Substitution analysis of a minibinder against ribosomal protein L17

The target is 50S ribosomal protein L17 from the Parcubacteria group.

Target sequence: MRKRKSGRKFGREKDQRNALMTHLAGALIANGKIRTTEAKARELRPYVERLITKARKGNLATRRDLGRSLTPRQVKVLVDDIAPKFTSRPGGYTRIIKLPSRKSDGAKQAIIELL

Starting binder sequence: DEDIQEMYVDMASTAILERAFAEGVSDGKLLRMLAVFKRNVKAKKKARGGKNLSLAQVMQIAKDAFDEIKNQ

Predicted structure:
């Protein structure tokens, strides 16, 4: 188990990671699918599925909560267009499709898409 | 029309994300590209007296932000 790598440095990297997840979620909401690395897709899945679960409620408090991470337009699309598709499902709103490694650096690629 | 402006910004942000992924841009540079893009949209709109930007204008700002940061 590694030590000493978790202190104050992780706080700033966590902020950068949260910002990245927010941007990826916005793109997924806007387009229905995105291509990214497999690692990012795996990290994005629980994040965006949590957003969808919140959006299924659709009340004012939920819209405010989503607005802390998403733009007003993204909240509208998520609540009004995306979440109604999943009203009878407890989860499983996305799928991840693995792709061949990226030539430039060998990174594992994936598409994450809304079902 | 604010909704339309946000739509153009979302489209351009997505284009930055997908291009950065295709070209192997680091996460740090990607976040800087997005920050520069959004700042420049705001500045351009302010310079025009708050008038909304066309899709072409927003996409050009995104292209310029990407090109500026990629080479740093």
């Amino acid at each position: 188990m590694r030590k000493r790598k978790s202190g104050r440095k992780f706080g700033r990297e966590k902020d950068q990671r949260n910002a990245l997840m927010t941007h990826l979620a916005g793109a997924l909401i806007a387009n229905g699918k995105i291509r990214t690395t497999e690692a990012k897709a795996r990290e994005l899945r629980p994040y965006v599925e949590r957003l969808i679960t919140k959006a299924r409620k659709g009340n004012l408090a939920t819209r405010r909560d989503l607005g802390r991470s998403l733009t007003p337009r993204q909240v509208k699309v998520l609540v009004d267009d995306i979440a109604p598709k999943f009203t009878s499902r407890p989860g499983g709103y996305t799928r991840i499709i693995k792709l061949p490694s990226r030539k430039s650096d060998g990174a594992k690629q994936a598409i994450i898409e809304l079902l | 029309d604010e909704d339309i402006q946000e739509m153009y910004v979302d489209m351009a942000s997505t284009a930055i994300l997908e291009r950065a992924f295709a070209e192997g841009v680091s996460d740090g540079k990607l976040l800087r590209m997005l920050a520069v893009f959004k700042r420049n949209v705001k500045a351009k709109k302010k310079a025009r007296g708050g008038k909304n930007l066309s899709l072409a204008q927003v996409m050009q700002i995104a292209k310029d932000a990407f090109d500026e940061i990629k080479n740093q």

All structures are computer models, and every effect on binding is predicted from them rather than measured.

1. The starting binder serves as the first template. Leu31Pro replaces a leucine in its second helix that rests against target residues Gln16, Ala19 and Leu20. Given this substitution, the binder is predicted to bind far worse. The variant has no reliably modelled position on the target. Proline lacks a backbone amide hydrogen, so it probably distorts the helix as well as removing the leucine's packing.

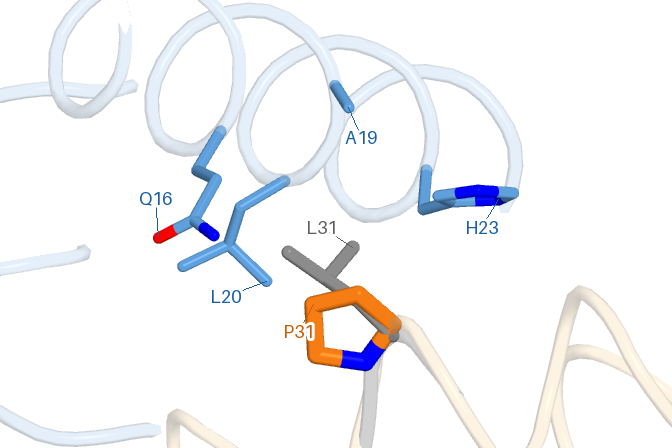
Leu31Pro is laid onto the template's pose, with the old side chain in gray, the new one in orange, and target Gln16, Ala19, Leu20 and His23 in blue. Here and below, any dashes link polar atoms that lie close in one sampled model; the text follows the consensus of the predictions, so the two can differ.

2. Leu34Glu changes a second-helix leucine that contacts target His23. The complex is predicted to be looser than with the template. Glu34 still reaches His23, which suggests that the nature of the contact matters: a nonpolar side chain can cover the ring without the cost of stripping water from a carboxylate.

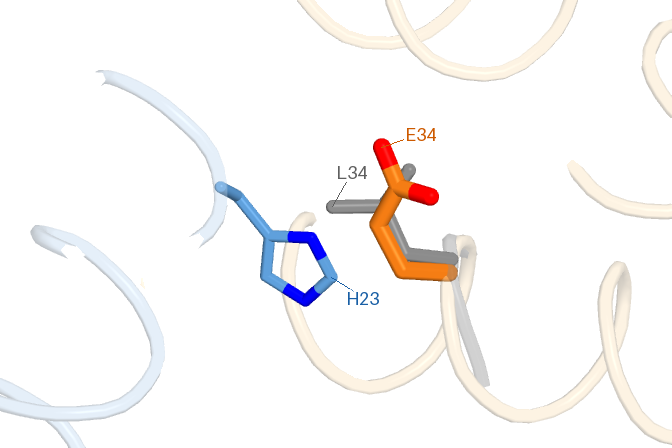
Leu34Glu is shown beside target His23.

3. Glu6Leu alters a first-helix glutamate that lies against target Arg73 and hydrogen-bonds to its backbone. This variant is predicted to outperform the template, and replaces it. Leu6 keeps the packing without the hydrogen bond, and binder Thr14 gains packing against target Asn31. The glutamate formed no salt bridge with Arg73, so a neutral residue may help by removing a poorly compensated charge from the interface.

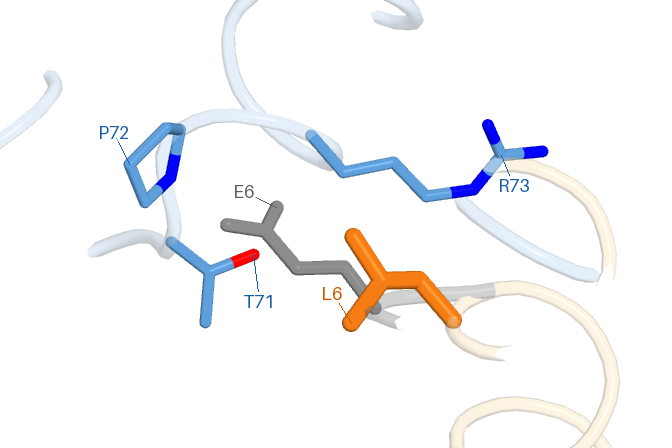
Glu6Leu is shown with target Thr71, Pro72 and Arg73.

4. Leu6Ser and Ser13Ala change, respectively, the leucine against target Arg73 and a first-helix serine with no consistent target contact. Neither variant nor template is predicted to be clearly the better binder, and the template stays. Ser6 still touches Arg73, while Ala13 finds no lasting partner. Unless the two effects cancel, the earlier gain at position 6 probably owes more to losing glutamate than to leucine's bulk.

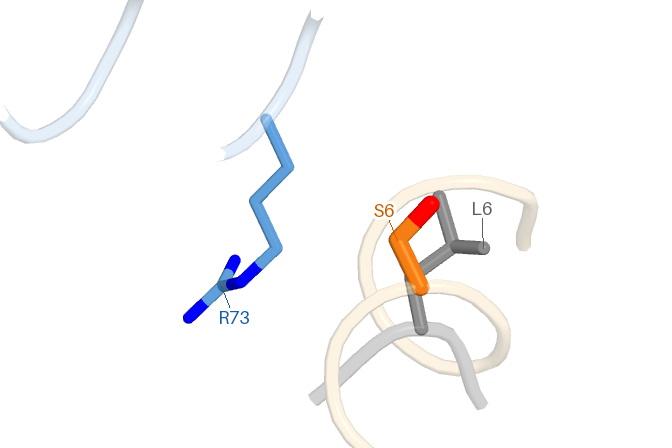
Leu6Ser is shown next to target Arg73.

5. Thr14Ser removes a methyl group from a first-helix residue that contacts target Ala27 and Asn31 and hydrogen-bonds to the latter. The substitution leaves predicted binding about where it was, and is not kept. Ser14 retains the hydrogen bond but not the packing. Binder Asp10 also leaves target Ala30, and binder Glu18 loses its hydrogen bond to the backbone of target Arg35. A small hydroxyl side chain appears sufficient here.

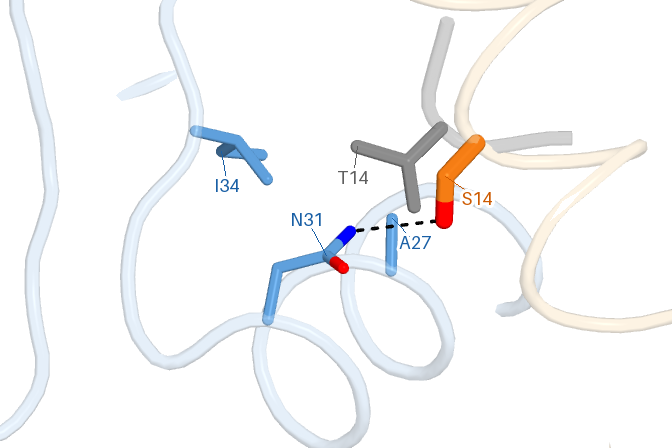
Thr14Ser is shown with target Ala27, Asn31 and Ile34.

6. Phe21Met replaces a first-helix aromatic residue that sits against target Leu24, Thr36 and Lys40, with its backbone hydrogen-bonded to target Arg102. Predicted binding is higher, and the variant becomes the template. Met21 trades Leu24 for target Leu20 and keeps the other contacts, while binder Leu30 also reaches Leu20. The flexible methionine may fit this surface more easily than a rigid ring.

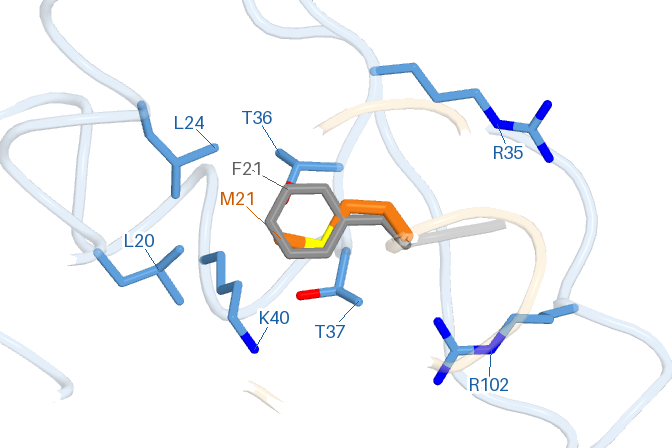
Phe21Met is shown among target Leu20, Leu24, Thr36, Lys40 and Arg102.

7. Asp10Glu is combined with Met21Phe. In the first helix, Asp10 touches target Ala30 and hydrogen-bonds to target Gln74, while Met21 contacts target Leu20, Thr36, Lys40 and Arg102. With both substitutions, the binder is expected to bind far worse. Glu10 exchanges the aspartate's partners for packing and a salt bridge with target Arg73. Phe21 lies against target Arg35, Thr36, Thr37, Arg102 and Gln109, and binder Glu18 and Leu30 lose their packing against Arg35 and Leu20, respectively. Restoring phenylalanine probably explains part of the loss, given variant 6, but the effect of Asp10Glu is not isolated.

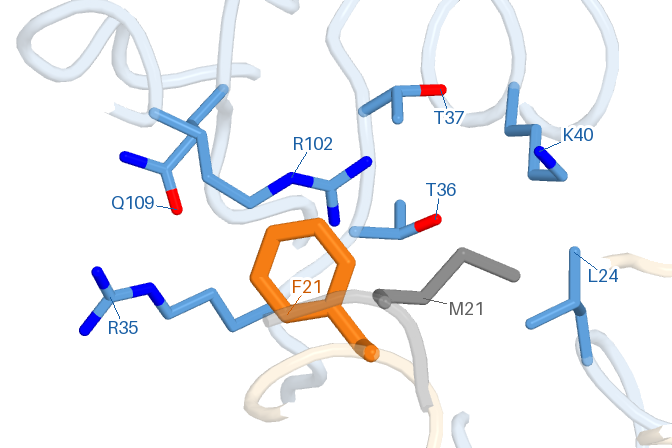
Met21Phe is shown with target Arg35, Thr36, Thr37, Arg102 and Gln109.

8. Met11Lys and Leu17Ile both fall in the first helix, where Met11 grazes target Asn31 and Leu17 rests on target His23. The modelled complex is tighter than with the template, and both substitutions are carried forward. Lys11 likewise only brushes Asn31, Ile17 stays on His23, and binder Leu30 loses contact with target Leu20. These contacts do not explain the gain, and this comparison alone cannot assign it to either substitution.

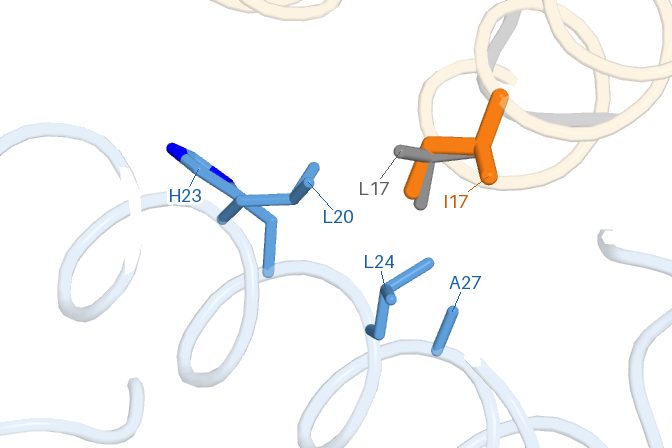
Leu17Ile is shown with target Leu20, His23, Leu24 and Ala27.

9. Lys11Met reverts the lysine that brushes target Asn31, leaving binder Ile17 in place. This variant roughly matches the template in predicted binding, so Lys11 stays. Met11 makes no persistent target contact, and binder Thr14 loses its hydrogen bond to Asn31 at no evident cost. Since either residue serves at position 11, Leu17Ile is the likely source of the preceding gain.

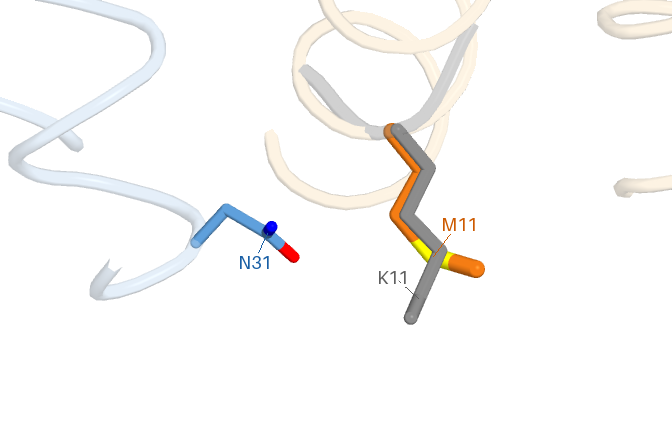
Lys11Met is shown near target Asn31.

10. Met21Thr shortens a residue that lies against target Thr36 and Lys40 and hydrogen-bonds through its backbone to target Arg102 and Gln109. Of the two designs, neither is predicted to bind appreciably better, and Met21 is retained. Thr21 contacts target Arg35, Thr36 and Gln109, keeps the Arg102 bond and adds one to the Arg35 backbone. Binder Asp3 and Ile17 reach target Arg73 and Leu24, respectively, while binder Thr14 loses its bond to target Asn31. The new interactions may offset the loss of methionine's longer reach.

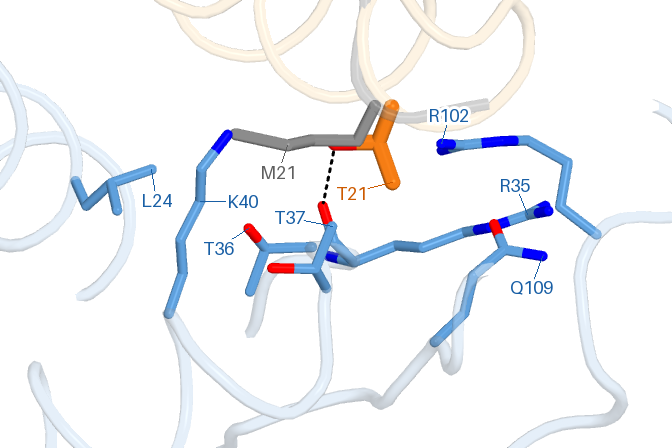
Met21Thr is shown among target Arg35, Thr36, Lys40, Arg102 and Gln109.

11. Leu31Gln puts a polar amide in place of the leucine that now contacts target Gln16 and Ala19. The substitution pushes predicted binding sharply downward. No dependable bound arrangement emerges, so new contacts cannot be assigned. Because glutamine is well tolerated in helices, the result suggests that this site needs leucine's nonpolar surface as well as an intact backbone.

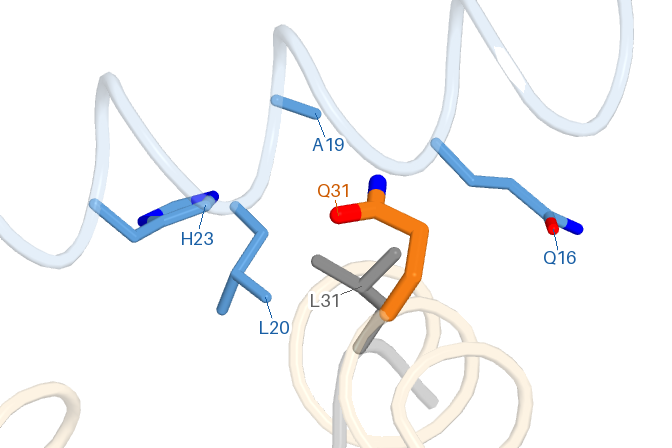
Leu31Gln is shown with target Gln16, Ala19, Leu20 and His23.

12. Leu6Gly and Leu31Lys replace two leucines, the first against target Arg73 and the second against target Gln16 and Ala19. For this pair, predicted binding is lower. Gly6 scarcely reaches Arg73, and Lys31 shifts to target Leu20. Binder Leu30 also meets Leu20, and binder Ile17 meets target Leu24. Lost leucine packing and glycine's weak helix propensity could both contribute. Lysine's long aliphatic stem may preserve some nonpolar contact, which would fit a milder loss than with glutamine.

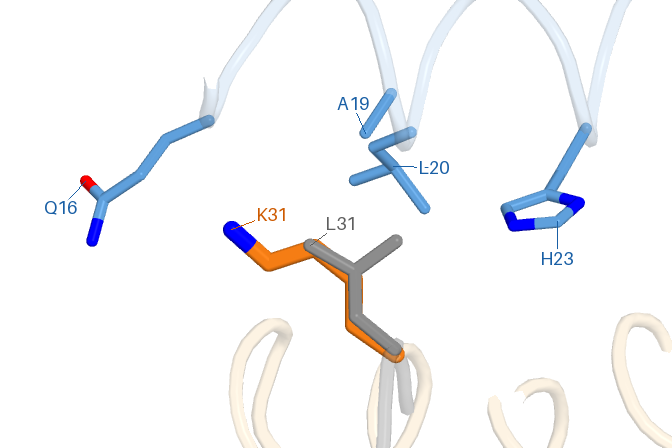
Leu31Lys is shown with target Gln16, Ala19, Leu20 and His23.

13. Ile17Val trims one carbon from the side chain resting on target His23. A binder given this substitution is expected to bind worse. Val17 loses His23 and only skims target Leu24. Binder Asp3 gains a salt bridge with target Arg73, and binder Thr14 loses its hydrogen bond to target Asn31. Valine seems too short for this site, whereas leucine and isoleucine both reach the histidine, with isoleucine perhaps fitting better in shape.

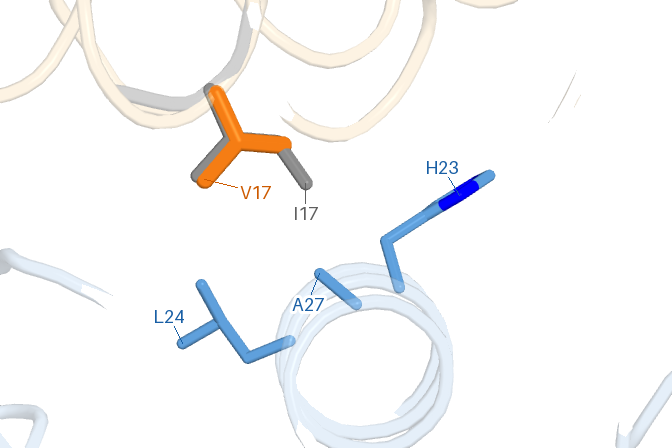
Ile17Val is shown with target His23, Leu24 and Ala27.

14. Thr14Asp is paired with Glu23Gln. Binder Thr14 contacts target Ala27 and Asn31, hydrogen-bonding to the latter, while first-helix Glu23 makes only glancing contact with target Arg102 and Ser104. The complex is predicted to be far looser than with the template. Asp14 keeps the Ala27 contact and the Asn31 hydrogen bond, and the Gln23 backbone bonds to Ser104. However, binder Asp10 loses target Ala30 and Gln74, and binder Glu18 loses its bond to the backbone of target Arg35. A partly buried carboxylate between these two acidic neighbours is a plausible cause, although neither substitution is tested alone.

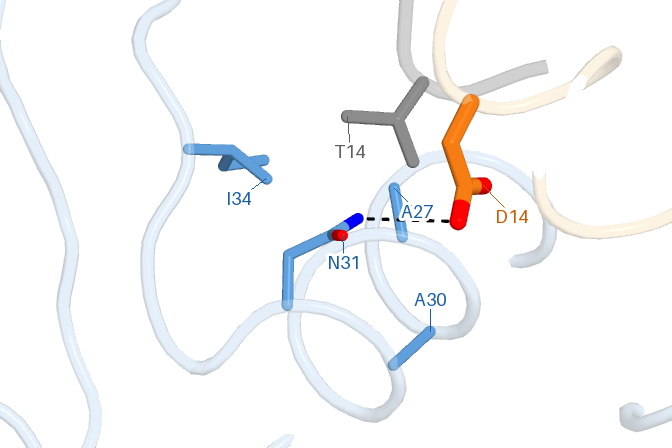
Thr14Asp is shown with target Ala27, Ala30, Asn31 and Ile34.

15. Glu18Phe and Asp27Trp exchange two acidic residues for aromatic ones. Glu18, in the first helix, lies against target Arg35 and hydrogen-bonds to its backbone. Asp27, in the second, touches target Leu20 and forms a salt bridge with target Lys40. The variant is predicted to underperform the template by a wide margin, and cannot be placed on the target with any certainty. Lost polar interactions near basic target residues and crowding by the rings are both possible reasons, with the share of each substitution unknown.

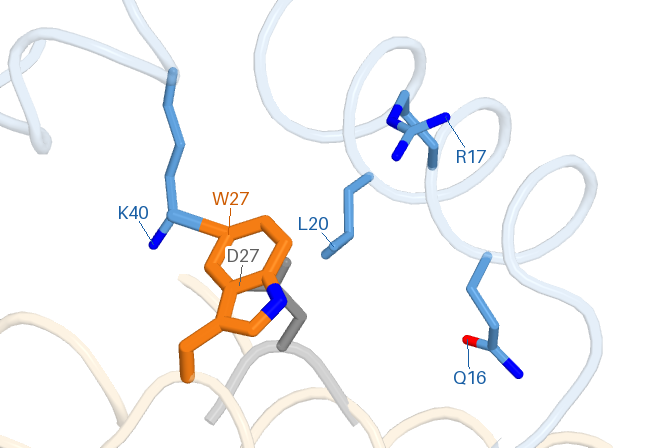
Asp27Trp is shown with target Gln16, Arg17, Leu20 and Lys40.

16. Glu18Ser and Asp27Asn place neutral polar residues at the same sites, where the template engages target Arg35, Leu20 and Lys40. Of the two designs, the template is the better predicted binder. Ser18 hardly reaches Arg35, and Asn27 keeps Leu20 but exchanges the Lys40 salt bridge for a hydrogen bond. Binder Ile17, Met21 and Leu30 gain contacts with target Leu24, Arg35 and Leu20, respectively, while binder Thr14 loses target Ala27 and its bond to target Asn31. A loss without added bulk suggests that at least one of the two acidic side chains matters.

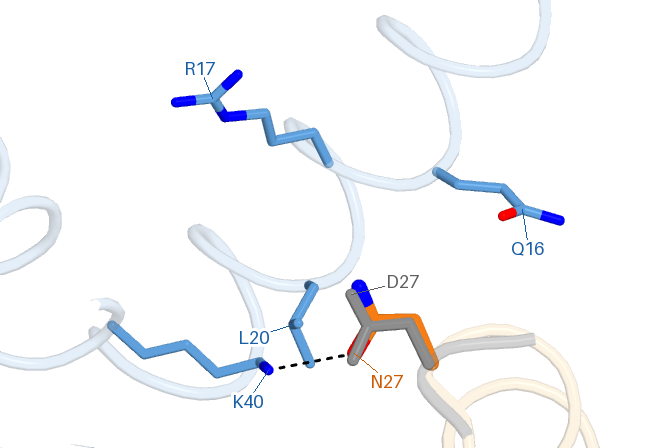
Asp27Asn is shown with target Gln16, Arg17, Leu20 and Lys40.

The best design overall is variant 8, which carries Glu6Leu, Met11Lys, Leu17Ile and Phe21Met and is predicted to bind far better than the starting binder.

Final binder sequence: DEDIQLMYVDKASTAIIERAMAEGVSDGKLLRMLAVFKRNVKAKKKARGGKNLSLAQVMQIAKDAFDEIKNQ

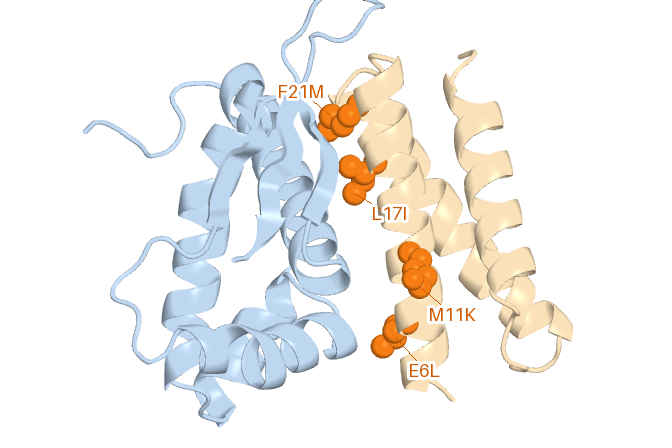
The final complex is shown with the target in pale blue, the binder in pale orange, and side chains that differ from the start as orange spheres.

The predictions favor a binder that presents nonpolar side chains to the target helix bearing Gln16, Ala19 and His23. This means leucine at binder positions 31 and 34, and isoleucine rather than leucine or valine at 17. At binder position 21, beside target Thr36, methionine is preferred to phenylalanine, and threonine does about as well as methionine. Position 6 favors a neutral residue against target Arg73, either leucine or apparently serine. Position 14 accepts threonine or serine next to target Asn31, and position 11 takes lysine or methionine equally.

The predictions also favor keeping binder Asp10 near target Arg73 and Gln74, Glu18 against target Arg35, and Asp27 paired with target Lys40, although the evidence for these comes only from double substitutions. They argue against proline or glutamine at binder position 31 and glutamate at 6 or 34. With less certainty, because each was tried alongside another change, they also disfavor glycine at 6, aspartate at 14, lysine at 31, and large aromatic residues at 18 and 27.